# Designing an antibody against a bacterial SPOR domain-containing protein

The target was a bacterial SPOR domain-containing protein, possibly just one domain of it. Its site spanned a helix, the glycine-rich loop after it, and neighboring patches of charged and nonpolar residues.

Target sequence: MPDAVKSRYVIQLERPGERVDMEFVRALLGGTGVELDAEYGPVPVNPGLGRFVVRGFASPEARALAERIPGIKFFADARQQPVD

The starting antibody Fv: VH: QVQLTESGPGLVAPSQSLSITCTVSGFSLSSYFLHWVRQPPGKGLEWLVVILQNGAAIYNSALKSRLSISKDNSKSQVFLKMNSLQTDDTAMYYCARQFPTFYWGQGTTLTVSS VL: DIELTQSPATLSVTPGDSVSLSCRASQSVSDDLHWYQQKSHESPRLLIKYAKTRESGIPSRFSGSGSGTDFTLSINSVETEDFGMYFCQQILKFPLTFGGGTKLEIK

A model of the two together, with the target as the first chain:
Amino acid sequence: MPDAVKSRYVIQLERPGERVDMEFVRALLGGTGVELDAEYGPVPVNPGLGRFVVRGFASPEARALAERIPGIKFFADARQQPVD
Amino acid sequence: QVQLTESGPGLVAPSQSLSITCTVSGFSLSSYFLHWVRQPPGKGLEWLVVILQNGAAIYNSALKSRLSISKDNSKSQVFLKMNSLQTDDTAMYYCARQFPTFYWGQGTTLTVSS
Amino acid sequence: DIELTQSPATLSVTPGDSVSLSCRASQSVSDDLHWYQQKSHESPRLLIKYAKTRESGIPSRFSGSGSGTDFTLSINSVETEDFGMYFCQQILKFPLTFGGGTKLEIK
């Protein structure tokens, strides 16, 4: 299974009407292979829209799978670019 | 109150196809993942497939050639089909909601026997 | 696929004993591991989520520990209602997989 190369991302989720805590985010991303930073977030960006961010590591395969989940967007972590 | 109820044919001959239905209440299929898991008599649990909120599916690769899943959000139903049944497909079949963890149905027994 | 190996397969004990059940993953699952109890003719019942967090309504005699590849479910002072099957499940990566189970039975 190819998860040898992982990059760090800021992961935005938008889930209106949901109580968004880390347990919720872990369940939402469960099975994708995304490894969440348990020490970060979820940080509210716009709680009225249900928009929060977390951070995590993902291979290209894990990212592609996670992005199939409605409301999930990945952004490069500008301070923590992928390690070579 | 969250409920999941599986229904299926009970007994099927080898080489035939299975169609089983999970009917849900107390939540919307547009908001939650739904999984199928089976358990042969006296054995462990085997995950089969998940259908995501938008209808996309992720299959257990060992069974992918024989499985298909679909849903009808307006009827609150998820449908599992499995082709080319053999006697070792005999099992209890469960549907389960994920969010935050699995909430399981009561299961429906499938027996594959001539 | 991530294989989960549970041991022992069967554990025979007297009520009041304390026991530990093992689940070992073929690769790291971080703490994305759940423990279930299953009694005859019933659906699995969630006991411990994310390796260590007890589900609401689960007695405090159940506890979970471990991370990565080695996980333990502990039952302090087994009660007669605790006899049955116990399964672990990883939820890090599809396909989701379960351990083969440990049968806890009365001696």
């Amino acid at each position: 299974m190819p998860d040898a190369v992982k990059s760090r991302y800021v992961i935005q989720l938008e889930r209106p009407g949901e109580r968004v805590d880390m347990e919720f985010v872990r369940a939402l991303l469960g099975g994708t292979g995304v490894e969440l930073d348990a020490e970060y977030g979820p940080v509210p960006v716009n709680p009225g829209l249900g928009r929060f961010v977390v951070r995590g590591f993902a291979s290209p395969e894990a990212r592609a799978l996670a992005e199939r989940i409605p409301g999930i967007k990945f952004f490069a972590d500008a301070r923590q670019q992928p390690v070579d | 109150q969250v409920q999941l109820t599986e229904s299926g044919p009970g007994l099927v001959a080898p080489s035939q196809s299975l169609s089983i239905t999970c009917t849900v209440s107390g939540f919307s299929l547009s908001s939650y993942f739904l999984h199928w898991v089976r358990q042969p008599p006296g054995k462990g649990l085997e995950w089969l497939v998940v259908i995501l909120q938008n209808g996309a599916a992720i299959y257990n690769s060992a069974l992918k050639s024989r499985l298909s899943i679909s849903k009808d959000n307006s009827k609150s139903q998820v449908f599992l089909k499995m082709n080319s049944l053999q006697t070792d497909d005999t099992a209890m079949y469960y549907c389960a909601r994920q969010f935050p963890t699995f909430y399981w149905g009561q299961g429906t027994t499938l027996t594959v026997s001539s | 696929d991530i294989e989960l190996t549970q041991s022992p397969a069967t554990l025979s004990v007297t009520p009041g004993d304390s026991v530990s059940l093992s689940c070992r993953a073929s690769q790291s699952v971080s703490d994305d591991l759940h423990w279930y109890q299953q009694k005859s003719h019933e659906s699995p019942r969630l006991l411990i989520k994310y390796a260590k967090t007890r589900e609401s309504g689960i007695p405090s005699r159940f506890s979970g520990s471990g991370s990565g590849t080695d996980f333990t479910l502990s039952i302090n002072s087994v009660e007669t209602e605790d006899f049955g099957m116990y399964f672990c499940q990883q939820i890090l990566k599809f396909p989701l997989t379960f351990g083969g189970g440990t049968k806890l039975e009365i001696k």

Every structure and verdict here came from prediction, and no affinity was measured. Numbering runs sequentially along each chain, and antibody residues are marked heavy or light. In each round, a script made swaps in the best design so far, the incumbent.

## Round 1

We began with heavy I58V, light D31P and light K49L. The isoleucine had rested on target L65, while the aspartate and lysine formed salt bridges with target R26 and E23.

Predicted affinity decreased, and no reliable pose emerged. Removing charge partners for the target's helix was a plausible cause, though the swaps were not separated.

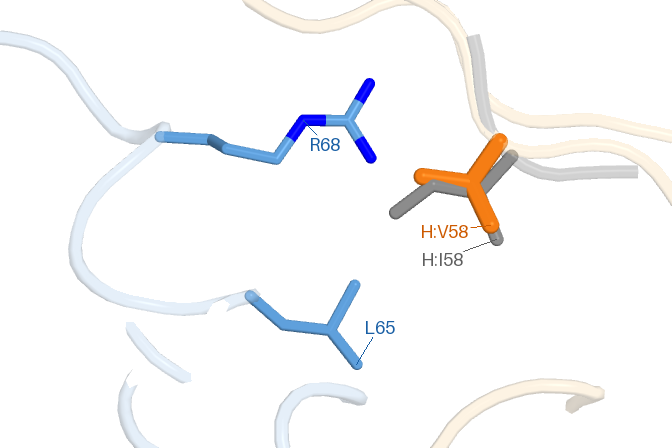
Heavy I58V near target L65 and R68, with the old side chain gray, the new one orange and target residues blue. In every panel, a dashed line is a polar contact in that particular model; the text goes by what most predictions agree on, which may be fewer bonds.

## Round 2

Next came light Y50L and light I91L. The tyrosine had lain against target R26, and the isoleucine's backbone hydrogen-bonded to that of target G31.

The pair was computed to be unfavorable. The model could not place the antibody confidently, so the cause stayed unclear.

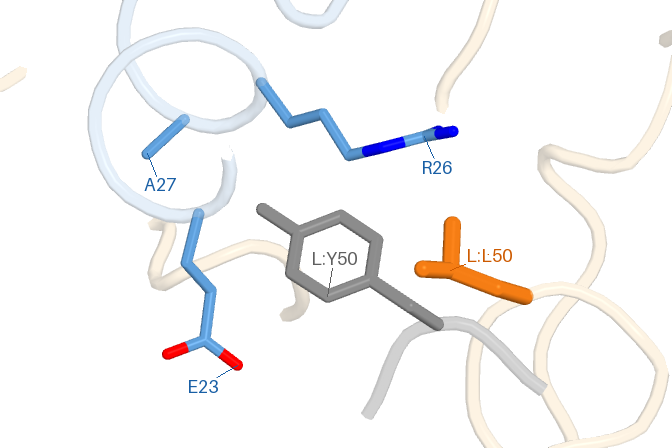
Light Y50L near target E23, R26 and A27.

## Round 3

Heavy P100Q replaced a proline touching target E23. Light F94L replaced a ring that pressed on target G31, from a residue also bonded to it backbone to backbone.

This design was less likely to bind, by the model, and its pose was uncertain. Proline's rigidity or the flat ring against glycine may have been missed.

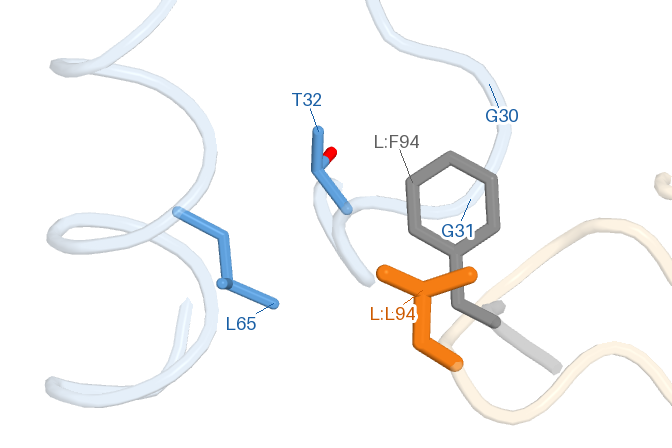
Light F94L near target G30, G31, T32 and L65.

## Round 4

Heavy Q98W and heavy F99Y both fell in CDR-H3. The glutamine had hydrogen-bonded to target A27's backbone, and the phenylalanine had nestled against target F24, A27 and L28.

The swaps were predicted to be tolerated, with no real gain, so the incumbent stayed. Tryptophan found no stable contact, while tyrosine met target E23, F24 and A27. Heavy I58 left target L65, and light D32 lost its bridge to target R26. Keeping a ring on the helix may have cushioned these losses.

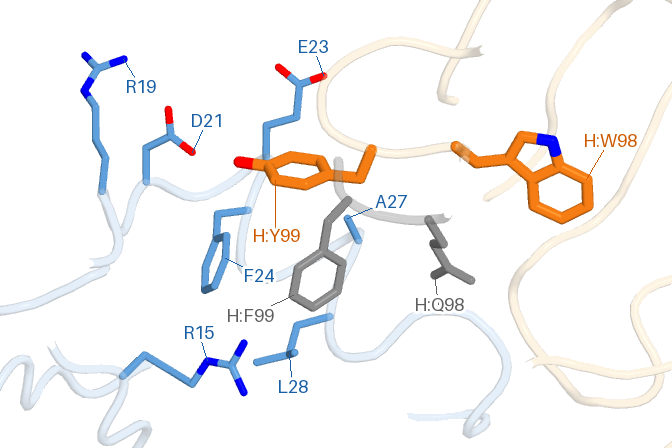
Heavy F99Y and Q98W near target E23, F24, A27 and L28.

## Round 5

Heavy F33N removed a ring from target I69, and light I91E put an acid where the backbone met target G31.

Computed binding went down, with no trustworthy pose. Lost nonpolar contact or an unpartnered charge could have been responsible.

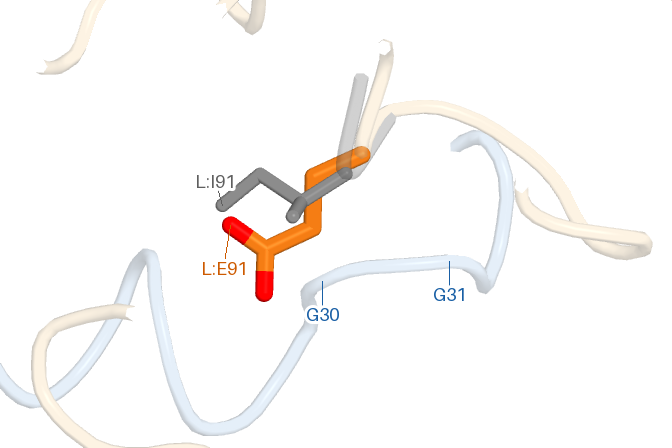
Light I91E near target G30 and G31.

## Round 6

This round combined light Q27Y, D31W and F94S. The glutamine had no lasting contact, the aspartate paired with target R26, and the phenylalanine held target G31 by backbone and ring.

The combination was predicted to be damaging and gave no dependable pose. Tryptophan could not replace the charge, nor serine the ring, and either might have mattered.

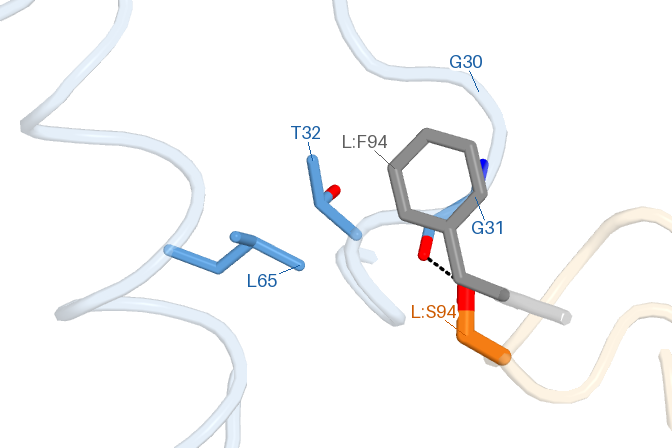
Light F94S near target G30, G31, T32 and L65.

## Round 7

Heavy Q53L changed a residue resting on target P70, and light K93T changed one that only grazed target G31 and G33.

Predicted affinity fell, and the pose was unresolved. Those modest original contacts did not explain why.

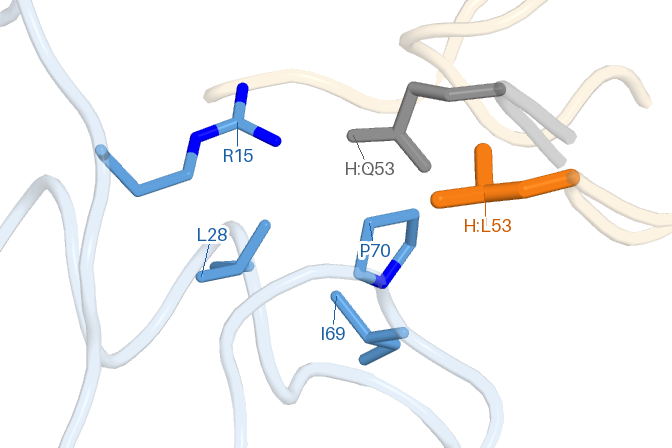
Heavy Q53L near target R15, L28, I69 and P70.

## Round 8

Light Y50K replaced the tyrosine on target R26, while light K93S shortened the lysine skimming target G31 and G33.

The model judged this design less likely to bind and settled on no pose. Lysine beside arginine might have caused repulsion, although light K93 had also been lost again.

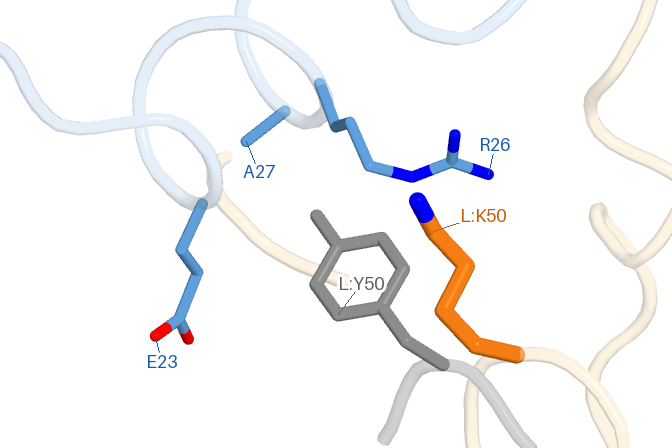
Light Y50K near target E23, R26 and A27.

## Round 9

Light I91Y and light F94M altered residues whose backbones bonded to target G31, the phenylalanine also leaning on it.

These swaps were computed to be unfavorable, leaving no credible pose. Tyrosine may have crowded the loop, and every design lacking light F94 had now fared worse, though always with other swaps.

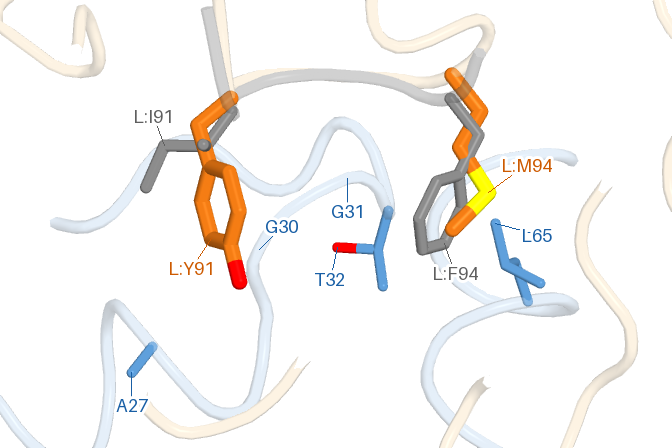
Light F94M and I91Y near target A27, G30, G31 and T32.

## Round 10

Heavy Q53Y enlarged the residue on target P70, and light D32E lengthened an acid paired with target R26.

Computed binding was about level, and the incumbent remained. Glutamate kept the bridge, and tyrosine spread over target R15, I69 and P70. However, heavy F99 stopped packing against target L28, as did light K49 against target E23, so gains and losses may have canceled.

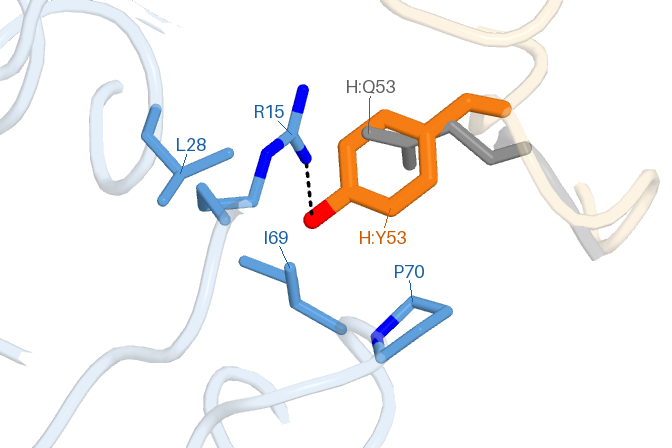
Heavy Q53Y near target R15, L28, I69 and P70.

## Round 11

Heavy F99H changed the ring on target F24, A27 and L28, and light Y50S trimmed the one on target R26.

Both together were predicted to be tolerated, without displacing the incumbent. Histidine kept only target L28, serine still touched target R26, and light K49 lost its bridge to target E23. Apparently light 50 did not strictly need a ring.

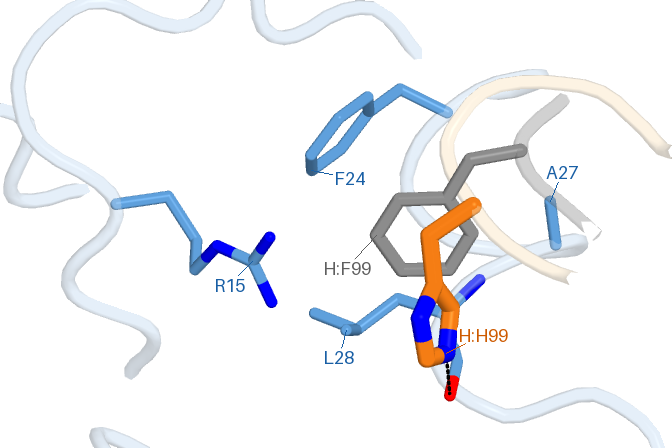
Heavy F99H near target R15, F24, A27 and L28.

## Round 12

Heavy F99W and light K93W introduced tryptophans, one against target F24, A27 and L28, the other where lysine brushed target G31 and G33.

Computed binding dropped, and no convincing pose was found. Tyrosine and histidine had been accommodated at heavy 99, so tryptophan was perhaps too large, or the cost lay at light 93.

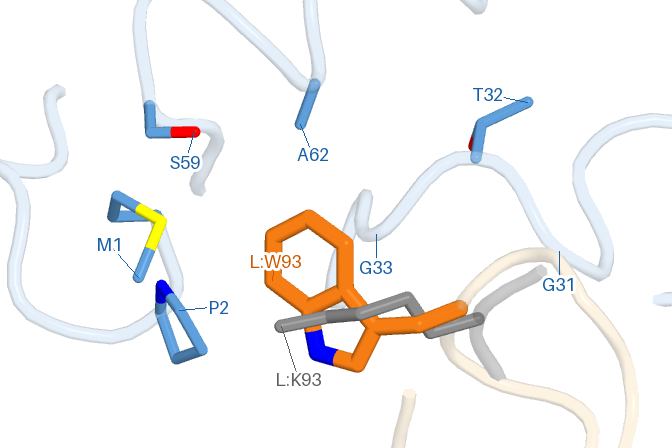
Light K93W near target G31, T32 and G33.

## Round 13

Heavy Q53E added a charge to the residue on target P70, and heavy A56T enlarged one at the fringe of target R68.

Predicted affinity increased, giving a new incumbent. Glutamate kept target P70 and bridged to target R15, while threonine remained marginal. Heavy L52 took over target I69 from heavy F33, and heavy I58 left target L65. The new charge pair was the likeliest explanation, though it was not tested alone.

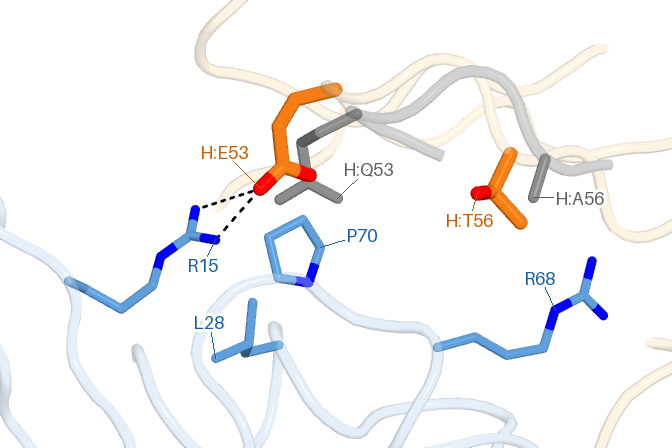
Heavy Q53E and A56T near target R15, R68 and P70.

## Round 14

Light D31E lengthened an acid bridging to target R26, and light I91S shrank a residue whose backbone bonded to target G31.

The pair was predicted to be advantageous and was carried forward. Both interactions survived, light Y50 gained target E23, and light D32 lost its bridge to target R26. Since leucine, glutamate and tyrosine at light 91 had all accompanied setbacks, a small side chain perhaps let the loop settle.

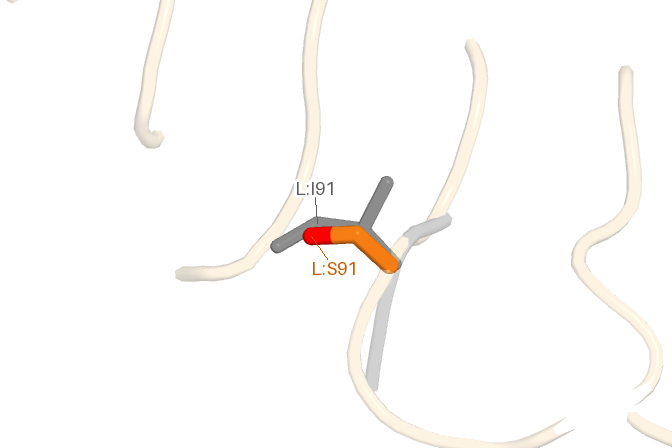
Light I91S, with no target residue near enough to be drawn.

## Round 15

Heavy F33K replaced a ring by now only glancing off target L28 and I69. Heavy N54D changed a residue lying on target P70.

By the model, this design was more likely to bind, and it became the incumbent. Lysine hydrogen-bonded to target L28's backbone, perhaps using reach that asparagine had lacked. Aspartate bridged to target R68, which heavy T56 now hydrogen-bonded too, and heavy Y32 bonded to target E18. Heavy E53 gave up its bridge to target R15 and replaced heavy L52 on target I69. The richer polar network probably outweighed the losses.

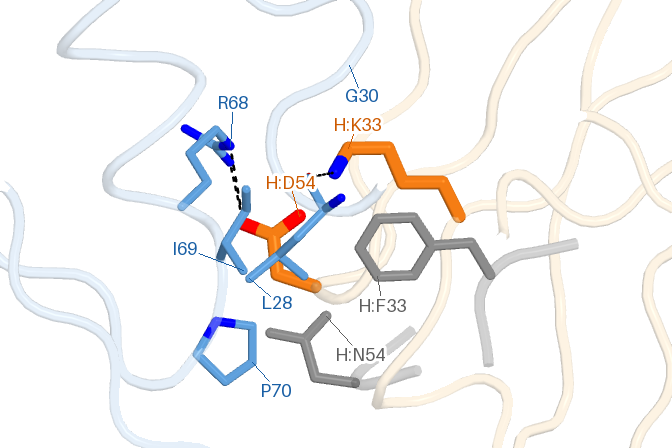
Heavy F33K and N54D near target L28, R68, I69 and P70.

## Round 16

Light K49D reversed the charge of a framework residue paired with target E23. Light L92I reshaped a residue that lay on target G33 and bonded to the backbones of target G31 and G33.

Computed binding went down sharply. Aspartate placed acid beside acid, and isoleucine kept the backbone bonds but lost the packing. Repulsion probably contributed, though either swap could have hurt.

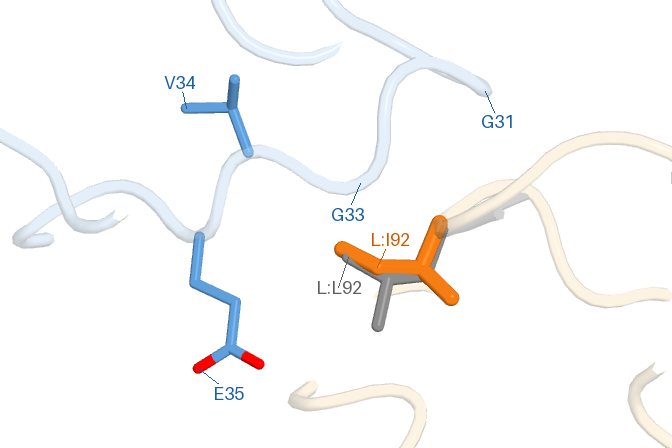
Light L92I near target G31, G33, V34 and E35.

## Round 17

Heavy S31W enlarged a residue with a backbone hydrogen bond to target R15. Heavy T101V changed one without steady contact, and light E31D returned an acid paired with target R26 to its starting form.

The set was computed to be favorable and became the incumbent. Tryptophan kept the bond and also covered target R15 and P70, plausibly driving the gain, since its broad ring suits arginine and proline. Valine made no stable contact, and aspartate scarcely reached target R26. Heavy F99 gained target E23, though light E55 brought a like charge near that residue.

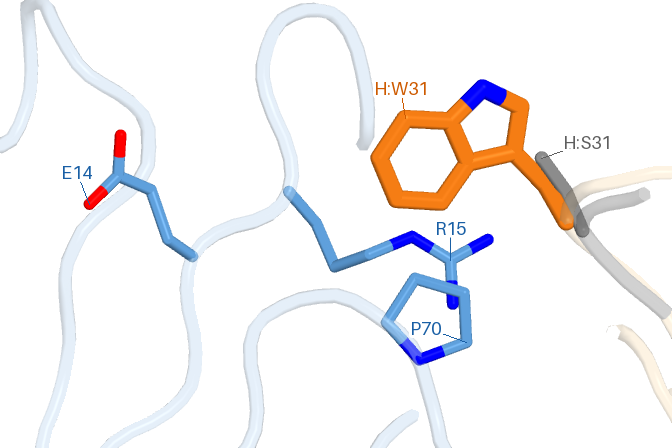
Heavy S31W near target E14, R15 and P70.

## Round 18

Light K49Q neutralized the partner of target E23. Light L92S shortened the leucine on target G33, whose backbone bonded to target G31, T32 and G33.

Predicted affinity decreased steeply. Glutamine offered target E23 only a hydrogen bond, and heavy F99 lost that residue. Serine lost the packing and the bond to target T32. Even without a new repulsion the cost was large, suggesting that the positive charge, the leucine's fit, or both mattered.

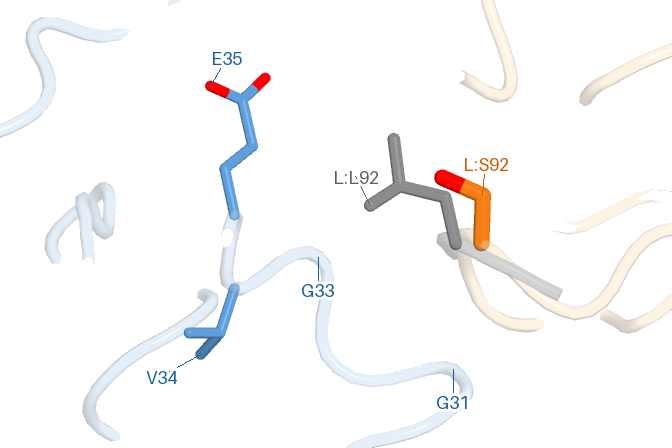
Light L92S near target G31, G33, V34 and E35.

## What the predictions favored

The best design came from round 17, with a confidently modelled interface and far better predicted binding than the start. It carried heavy S31W, F33K, Q53E, N54D, A56T and T101V, plus light I91S.

Its sequence: VH: QVQLTESGPGLVAPSQSLSITCTVSGFSLSWYKLHWVRQPPGKGLEWLVVILEDGTAIYNSALKSRLSISKDNSKSQVFLKMNSLQTDDTAMYYCARQFPVFYWGQGTTLTVSS VL: DIELTQSPATLSVTPGDSVSLSCRASQSVSDDLHWYQQKSHESPRLLIKYAKTRESGIPSRFSGSGSGTDFTLSINSVETEDFGMYFCQQSLKFPLTFGGGTKLEIK

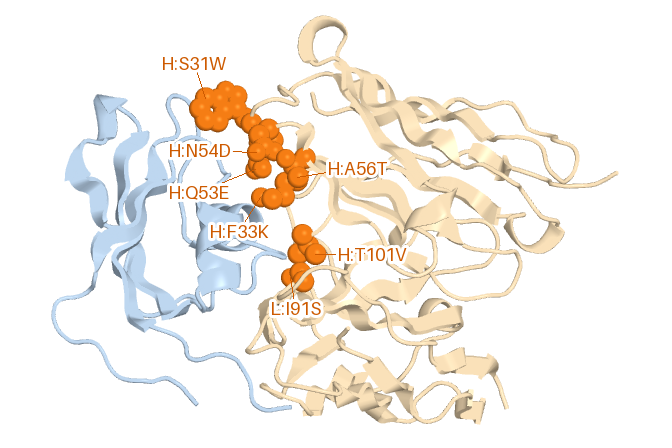
The final complex, with the target pale blue, the antibody pale orange and side chains differing from the start as orange spheres.

On the heavy chain, the predictions favored a broad aromatic at 31 over target R15 and P70, and lysine at 33 reaching target L28's backbone. They favored glutamate at 53 against target I69 and P70, with aspartate at 54 and threonine at 56 engaging target R68. A modest ring at 99 suited the helix, beside heavy Q98's backbone-directed hydrogen bonds.

On the light chain, they favored lysine at 49 opposite target E23. Backbone bonds held the glycine-rich loop, with a small residue at 91, leucine at 92 and phenylalanine at 94. Salt bridges to target R26 were absent from the best design.

Because swaps always came in groups, the warnings were provisional. The predictions argued against bulk at light 91, against replacing light K93 or F94, and most strongly against losing light K49 and L92 together.